The target is a Streptomyces RNA polymerase sigma factor, possibly a single domain of it: MTVGPPGVGTRDGDREESDARVIERSRDEPELFAVLYDRYADTVHRYAARRLGPEAAEDLMAETFVTAFQRRHTYDLERADARPWLFGIATNLVGRHRRAEARRFRALARLPAPVEHEEAVADRAVV

The starting binder is a nanobody: QVQLVESGGGLVQAGGSLRLSCAASGSTSGFYEEGWYRQAPGKERELVAAINNDGDINYADSVKGRFTISRDNAKNTVYLQMNSLKPEDTAVYYCNFLRINFRFRGSDFDNYWGKGTPVTVSS

Backbone model:
């Protein structure tokens, strides 16, 4: 068999298989969501690395795509381009990560108080 | 290593009800979505109902209001209550438990499918 492009006469992907079409198909065949991942994982990873640094980037990227996958059933199929949707998810997750980090730094900052009561309180509050 | 056992299918008259069950055994943690799919002869498999980690539920338009998906986490079991059945609901019903792992260098979908339970709705 000749190894040409699949469906050389036609291939839905070659004829503008939009992100919306991929997402729609993934509702019935979940593994097809990998096409959307393949399209945008590098771009989302770079975004996450720029915002949170390289050490958090992979986890943020993975969480973006898990969240997107779980929400694929409610995607607006009239939106052919999924990038605004993916980056909306990623931006929200960056914000959550930053707020969690800020809370952690504020808790640690109270440890150097003159009487060190914050360390004792923090230990008692850990459960 | 996940095994899925479906039950509850059979022959029922139009307007009747059935309850499908899908019990998971083995390594049963880490699933992001569970669902029921169906395939009628000569047709492609289609989603019927899905429930995700957040508890969000999605139904095919053709079953909305008649079918209810639910999950019992203690038993690792997913149910599909099918009411007001119609002849067009005739199909083999499959449960699906899904894990996903997205990594910078690729994605991995662990799809676990049941063997299917036939449902026939006679007019």

The site is largely helical. Target Pro30, Phe33, Ala34, Tyr37, Ala62, Phe65, Val66 and Phe69 form a hydrophobic surface, accompanied by polar residues including Asp28, Glu31, Glu58, Gln70, Arg72 and His73. Numbering is sequential along each chain and follows no antibody scheme. All structures and binding effects described here are computed, not measured.

## Round 1: F104I

Binder Phe104, in CDR3, lies against target His45 and Glu58 and forms a backbone hydrogen bond to Glu58. F104I is predicted to be neutral, and the starting design remains the running best. Isoleucine preserves these contacts, suggesting that the ring is dispensable, while binder Asn53 gains a hydrogen bond to target Gln70.

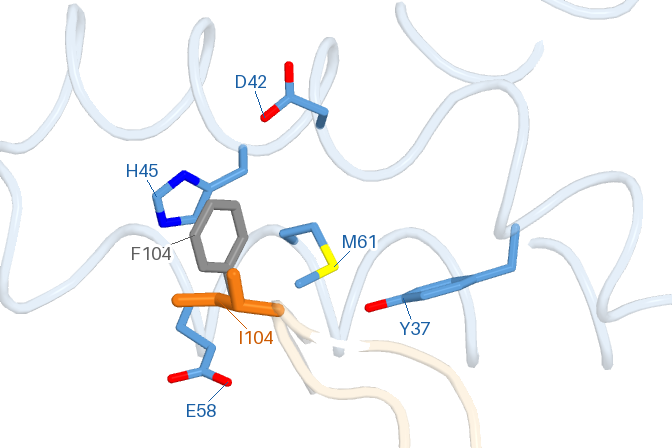
F104I near target His45 and Glu58, with the old side chain gray, the new one orange and target residues blue. In every panel, a dashed line is a polar contact in that particular model; the text follows the consensus of the predictions, so the two can differ.

## Round 2: A50K/F109N

A50K/F109N replaces CDR2 Ala50, which grazes target His73, and CDR3 Phe109, which sits among target Pro30, Glu31, Phe33, Ala34 and Phe69. The predicted loss is large, and the pair is discarded. No reliable binding geometry emerges. A small amide probably suits this hydrophobic patch poorly, although the lysine may also contribute.

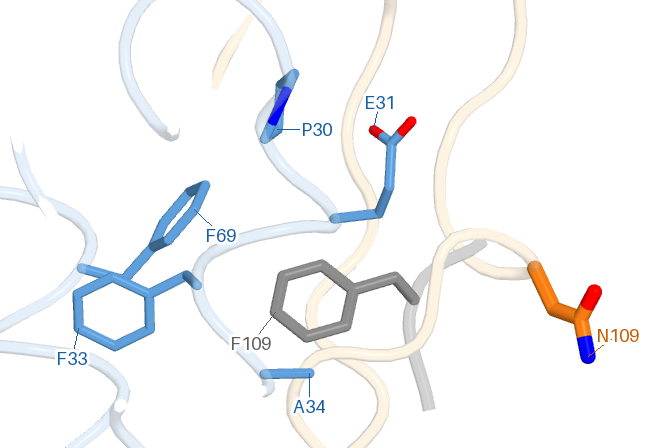
F109N superimposed on the earlier pose, near target Pro30, Phe33 and Phe69.

## Round 3: F104L

F104L returns to the binder ring beside target His45 and Glu58. The modelled interface holds level, so Phe104 stays. Leucine retains the contacts and reaches target Met61, while binder Gly106 loses its backbone hydrogen bond to target Tyr37. An aliphatic side chain again appears sufficient.

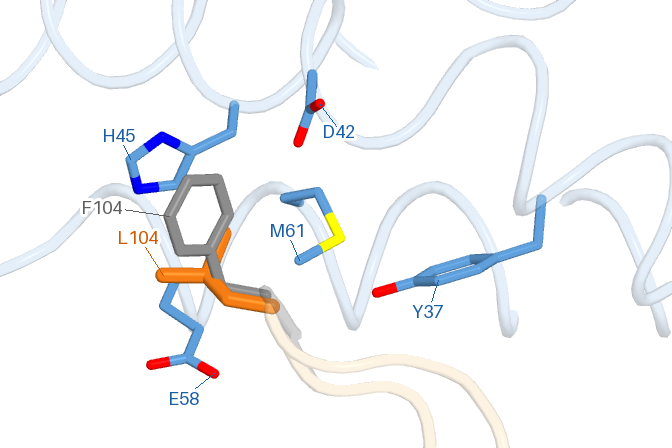
F104L beside target His45, Glu58 and Met61.

## Round 4: F102L/G106E

In CDR3, Phe102 nestles among target Phe33, Tyr37, Ala62, Phe65 and Val66, and Gly106 makes a backbone hydrogen bond to target Tyr37. F102L/G106E is predicted to be neutral and is not retained. Leu102 touches only Tyr37 and Ala62, and Glu106 keeps the backbone bond. Binder Glu33 gains contact with target Phe69, while binder Phe109 leaves target Pro30. These shifts do not clearly explain why the reduced packing is tolerated.

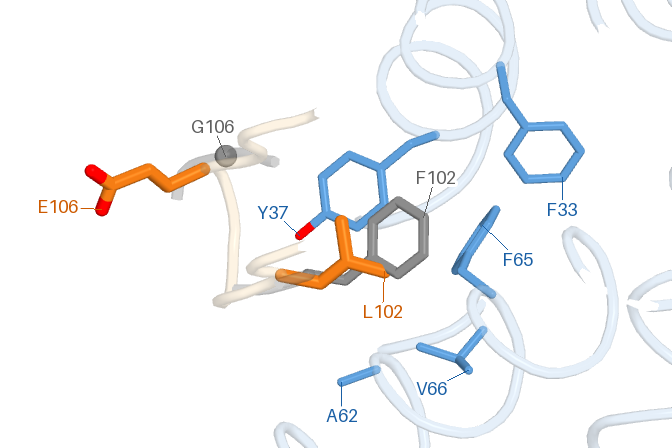
F102L/G106E among target Phe33, Tyr37, Ala62 and Phe65.

## Round 5: F109V

F109V shrinks the binder side chain spanning target Pro30, Glu31, Phe33, Ala34 and Phe69. The modelled interface deteriorates, and Phe109 is kept. Valine reaches only Glu31, which suggests that this position needs size as well as hydrophobicity.

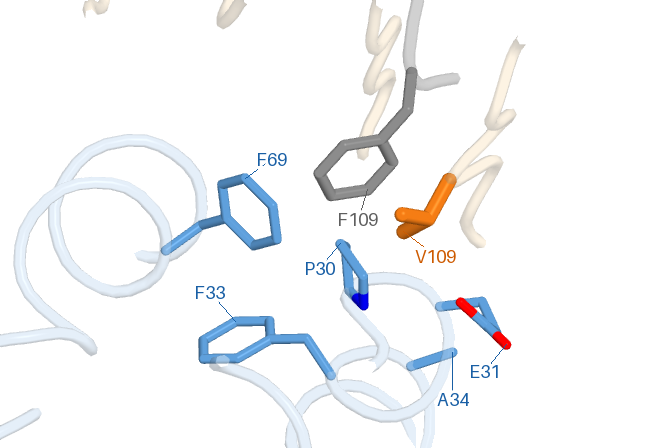
F109V facing target Glu31, Phe33 and Phe69.

## Round 6: S107L

CDR3 Ser107 rests on target Tyr37. S107L brings a predicted loss and is dropped. Leucine contacts target Tyr37 and Ala62 and adds a backbone hydrogen bond to the tyrosine, but binder Phe102 parts from target Phe33, Tyr37 and Phe65. The branched side chain probably competes for the space that Phe102 uses.

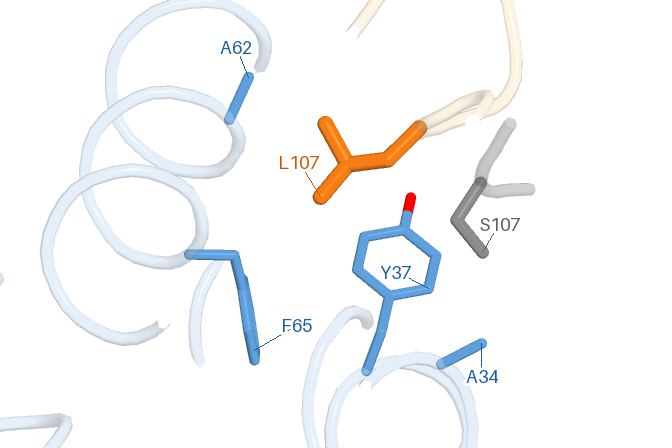
S107L near target Tyr37, Ala62 and Phe65.

## Round 7: S107R

S107R puts a long, charged side chain at the same contact with target Tyr37. No appreciable change is predicted, and serine stays. Arginine lies along target Ala34 and Tyr37 and forms a salt bridge with target Asp38. It also approaches target Arg11, so repulsion may cancel the attraction.

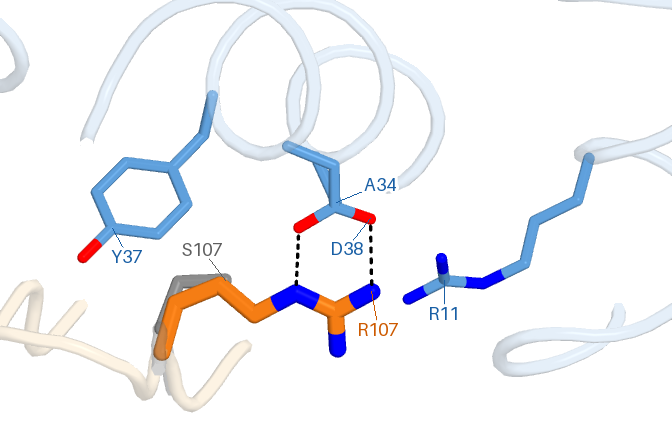
S107R with target Arg11, Ala34, Tyr37 and Asp38.

## Round 8: N96M/F102W

N96M/F102W changes CDR3 Asn96, in marginal contact with target Pro30, and enlarges Phe102 within the target's aromatic cluster of Phe33, Tyr37 and Phe65. The pair is predicted to be deleterious and is rejected. Met96 remains peripheral, and Trp102 loses Phe33 while keeping its other neighbours. The larger ring may fit less well, but its effect is not isolated.

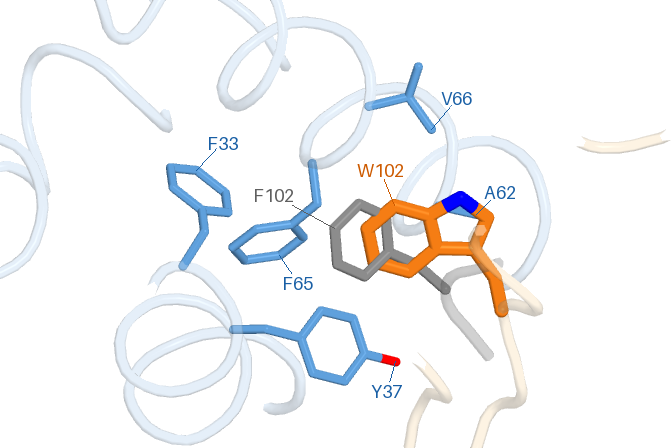
F102W among target Phe33, Tyr37 and Phe65.

## Round 9: N53Q/F104W

CDR2 Asn53 only skims target Gln70, while binder Phe104 contacts target His45 and Glu58. N53Q/F104W yields neither a predicted gain nor a loss, leaving the running best unchanged. Gln53 now packs against Gln70, and Trp104 adds a hydrogen bond to target Asp42. Such polar contacts may do little more than replace interactions with water.

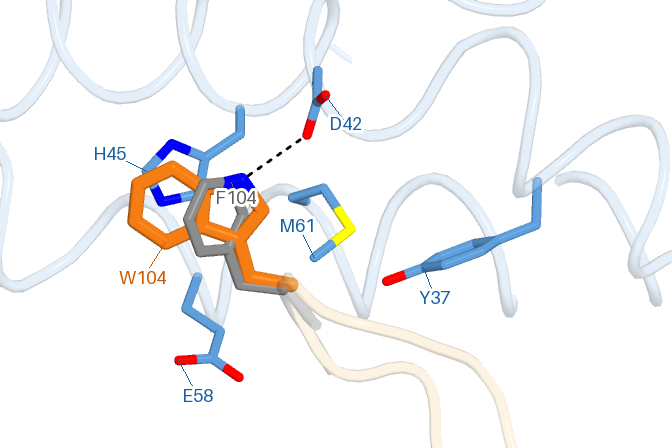
F104W near target Asp42, His45 and Glu58.

## Round 10: L98D/F104P

L98D/F104P alters CDR3 Leu98, which leans on target Phe69, and Phe104, beside target His45 and Glu58. The modelled interface deteriorates sharply, and the variant is set aside. The binder cannot be placed with confidence. Burying a carboxylate against Phe69 is a plausible cause, though this round cannot separate the substitutions.

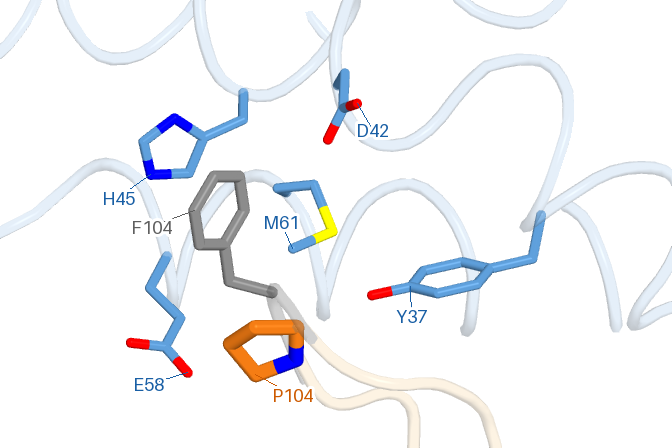
F104P with target His45, Glu58 and Met61.

## Round 11: E33W/F109V

CDR1 Glu33 forms a salt bridge with target Arg72, and binder Phe109 covers the patch around target Phe33 and Phe69. A large predicted loss follows E33W/F109V, which is discarded. The complex is too uncertain to assign contacts. Because F109V alone costs less, tryptophan probably adds to the damage through its bulk or the missing charge.

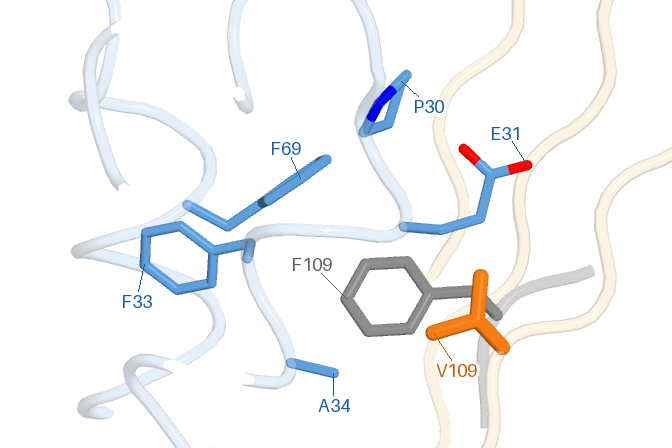
F109V with target Pro30, Phe33 and Phe69.

## Round 12: N111Q

CDR3 Asn111 hydrogen-bonds to target Glu31, and N111Q lengthens it by a methylene group. The modelled interface improves, making this variant the running best. Glutamine keeps the hydrogen bond and also rests against target Pro30. The extra reach apparently adds packing without sacrificing the polar contact.

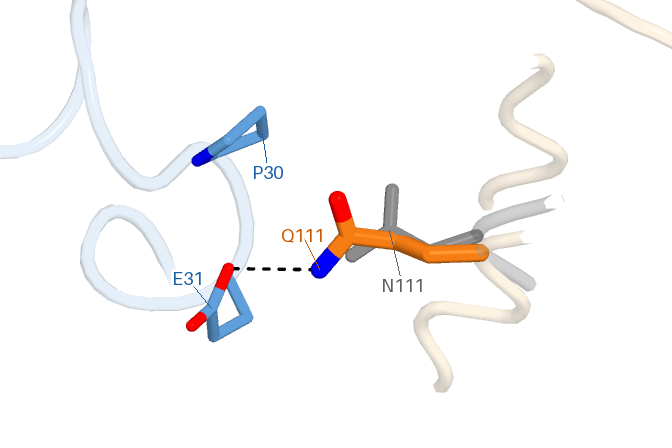
N111Q beside target Pro30 and Glu31.

## Round 13: Y32H/G106S

In the running best, CDR1 Tyr32 lies on target Val66 and Gln70, and binder Gly106 has its backbone hydrogen bond to target Tyr37. Y32H/G106S is predicted to be beneficial, and both substitutions are carried forward. His32 only brushes Val66 and Gln70, while Ser106 preserves the bond. The contacts do not account for the gain, and neither substitution can be credited alone.

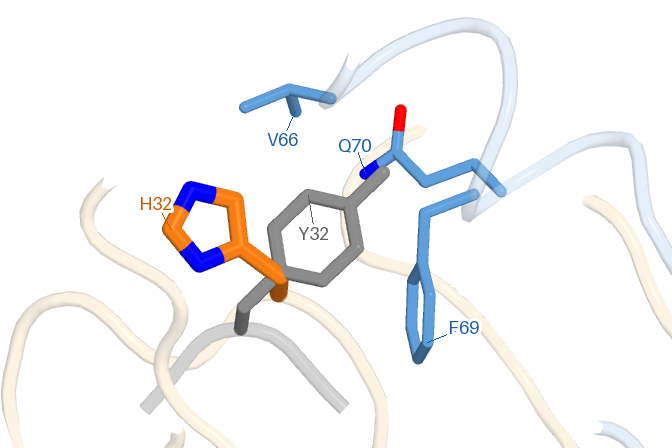
Y32H near target Val66, Phe69 and Gln70.

## Round 14: I100V/F104P

I100V/F104P changes CDR3 Ile100, which touches target Phe69, and Phe104, which now meets only target Glu58, through packing and a backbone hydrogen bond. The result is a predicted gain, and both join the running best. Val100 and Pro104 keep the packing, but the backbone bonds from binder position 104 to target Glu58 and from binder Ser106 to target Tyr37 disappear.

The contacts offer no explanation, although proline might favor a suitable loop shape by restricting the backbone. Its acceptance here points to L98D as the likelier cause of the loss in round 10.

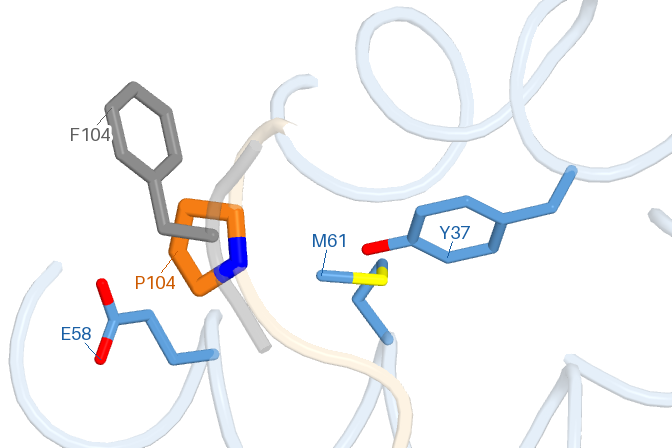
F104P near target Tyr37, Glu58 and Met61.

## Round 15: F102V

F102V removes the binder ring lodged among target Phe33, Tyr37, Ala62, Phe65 and Val66. It is predicted to be deleterious, so Phe102 remains. Valine retains only Tyr37 and Ala62 and seems too short to fill the space. Leucine keeps the same partners without a net loss in round 4, so its greater size or the accompanying G106E may matter.

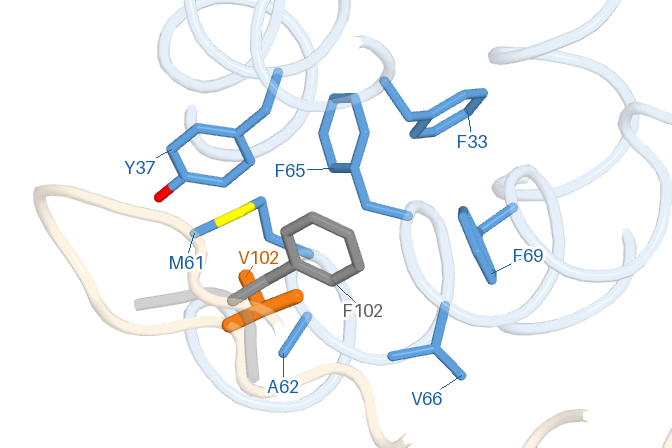
F102V among target Phe33, Tyr37, Ala62 and Phe65.

## Round 16: E33Q

E33Q removes the charge from binder Glu33, which pairs with target Arg72 and now also hydrogen-bonds to target His73. The predicted effect is neutral, and glutamate is kept. Gln33 hydrogen-bonds to Arg72, and binder Asn52 gains a bond to the backbone of target Gln70. Neutral polar contacts appear able to stand in for the salt bridge.

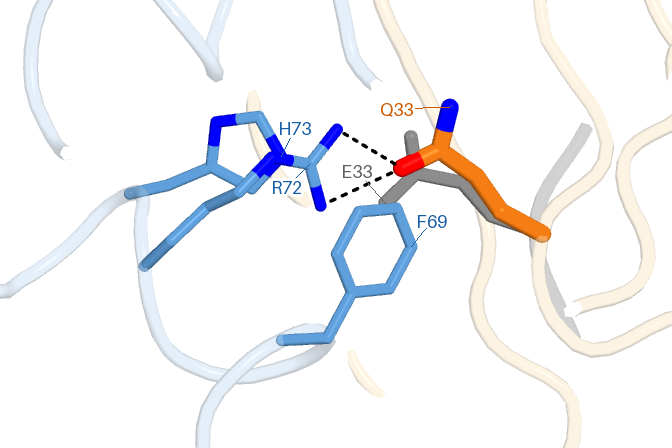
E33Q beside target Arg72 and His73.

## Round 17: F102Y

F102Y adds a hydroxyl to the binder ring seated against target Phe33, Tyr37, Ala62, Phe65 and Val66. The modelled interface deteriorates, and the substitution is dropped. Tyr102 loses Phe33 and Ala62, while binder Arg103 and Ser107 lose contacts with target Tyr37, and binder Phe109 with target Phe33. Arg103 instead gains a salt bridge to target Asp59 and packing with Ala62. The hydroxyl probably fits these nonpolar surroundings poorly and shifts the loop.

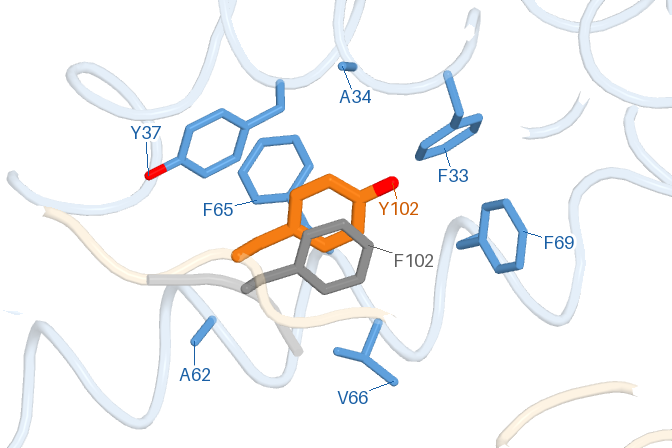
F102Y among target Phe33, Tyr37, Phe65 and Val66.

## Round 18: H32Y/R103S

At this stage binder His32 and Arg103 make backbone hydrogen bonds to target Gln70 and Tyr37, respectively. H32Y/R103S produces a large predicted loss and is rejected. Tyr32 contacts target Val66 but lacks the Gln70 bond, and Ser103 keeps the bond to Tyr37. These modest changes leave the size of the loss unexplained, and either substitution could be responsible.

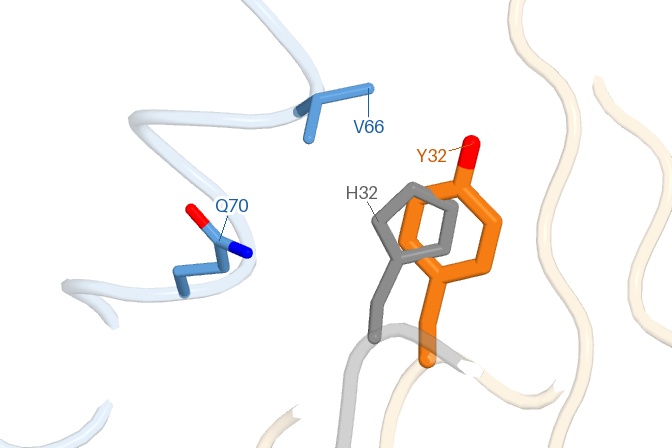
H32Y beside target Val66 and Gln70.

## Final design and target preferences

The overall best design comes from round 14 and carries Y32H/I100V/F104P/G106S/N111Q. Its interface is modelled with confidence and shows a large predicted gain over the start.

Final sequence: QVQLVESGGGLVQAGGSLRLSCAASGSTSGFHEEGWYRQAPGKERELVAAINNDGDINYADSVKGRFTISRDNAKNTVYLQMNSLKPEDTAVYYCNFLRVNFRPRSSDFDQYWGKGTPVTVSS

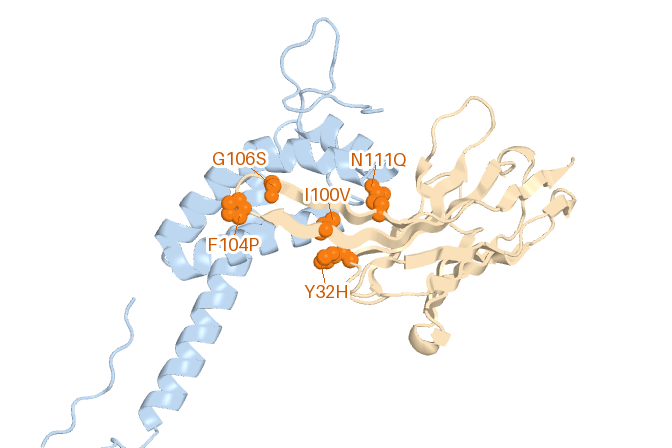
The final complex, with the target pale blue, the binder pale orange and side chains that differ from the start as orange spheres.

The predictions favor a hydrophobic CDR3 core. Binder Phe102 occupies the cluster of target Phe33, Tyr37 and Phe65, binder Phe109 covers target Pro30, Phe33 and Phe69, and aliphatic residues at binder positions 98 and 100 also meet Phe69. Around this core, they favor glutamine at 111, reaching target Pro30 and Glu31, and either glutamate or glutamine at 33, facing target Arg72. Binder His32 with Ser106, and Val100 with Pro104, are supported as pairs, and position 104 accepts varied nonpolar side chains.

The predictions argue against valine or tyrosine at binder position 102, a small side chain at 109 and leucine at 107. With less certainty, because these occur only in pairs, they also disfavor aspartate at 98, tryptophan at 33 or 102, lysine at 50, and replacing His32 and Arg103 together. New peripheral contacts are not expected to make up for disturbing Phe102 or Phe109.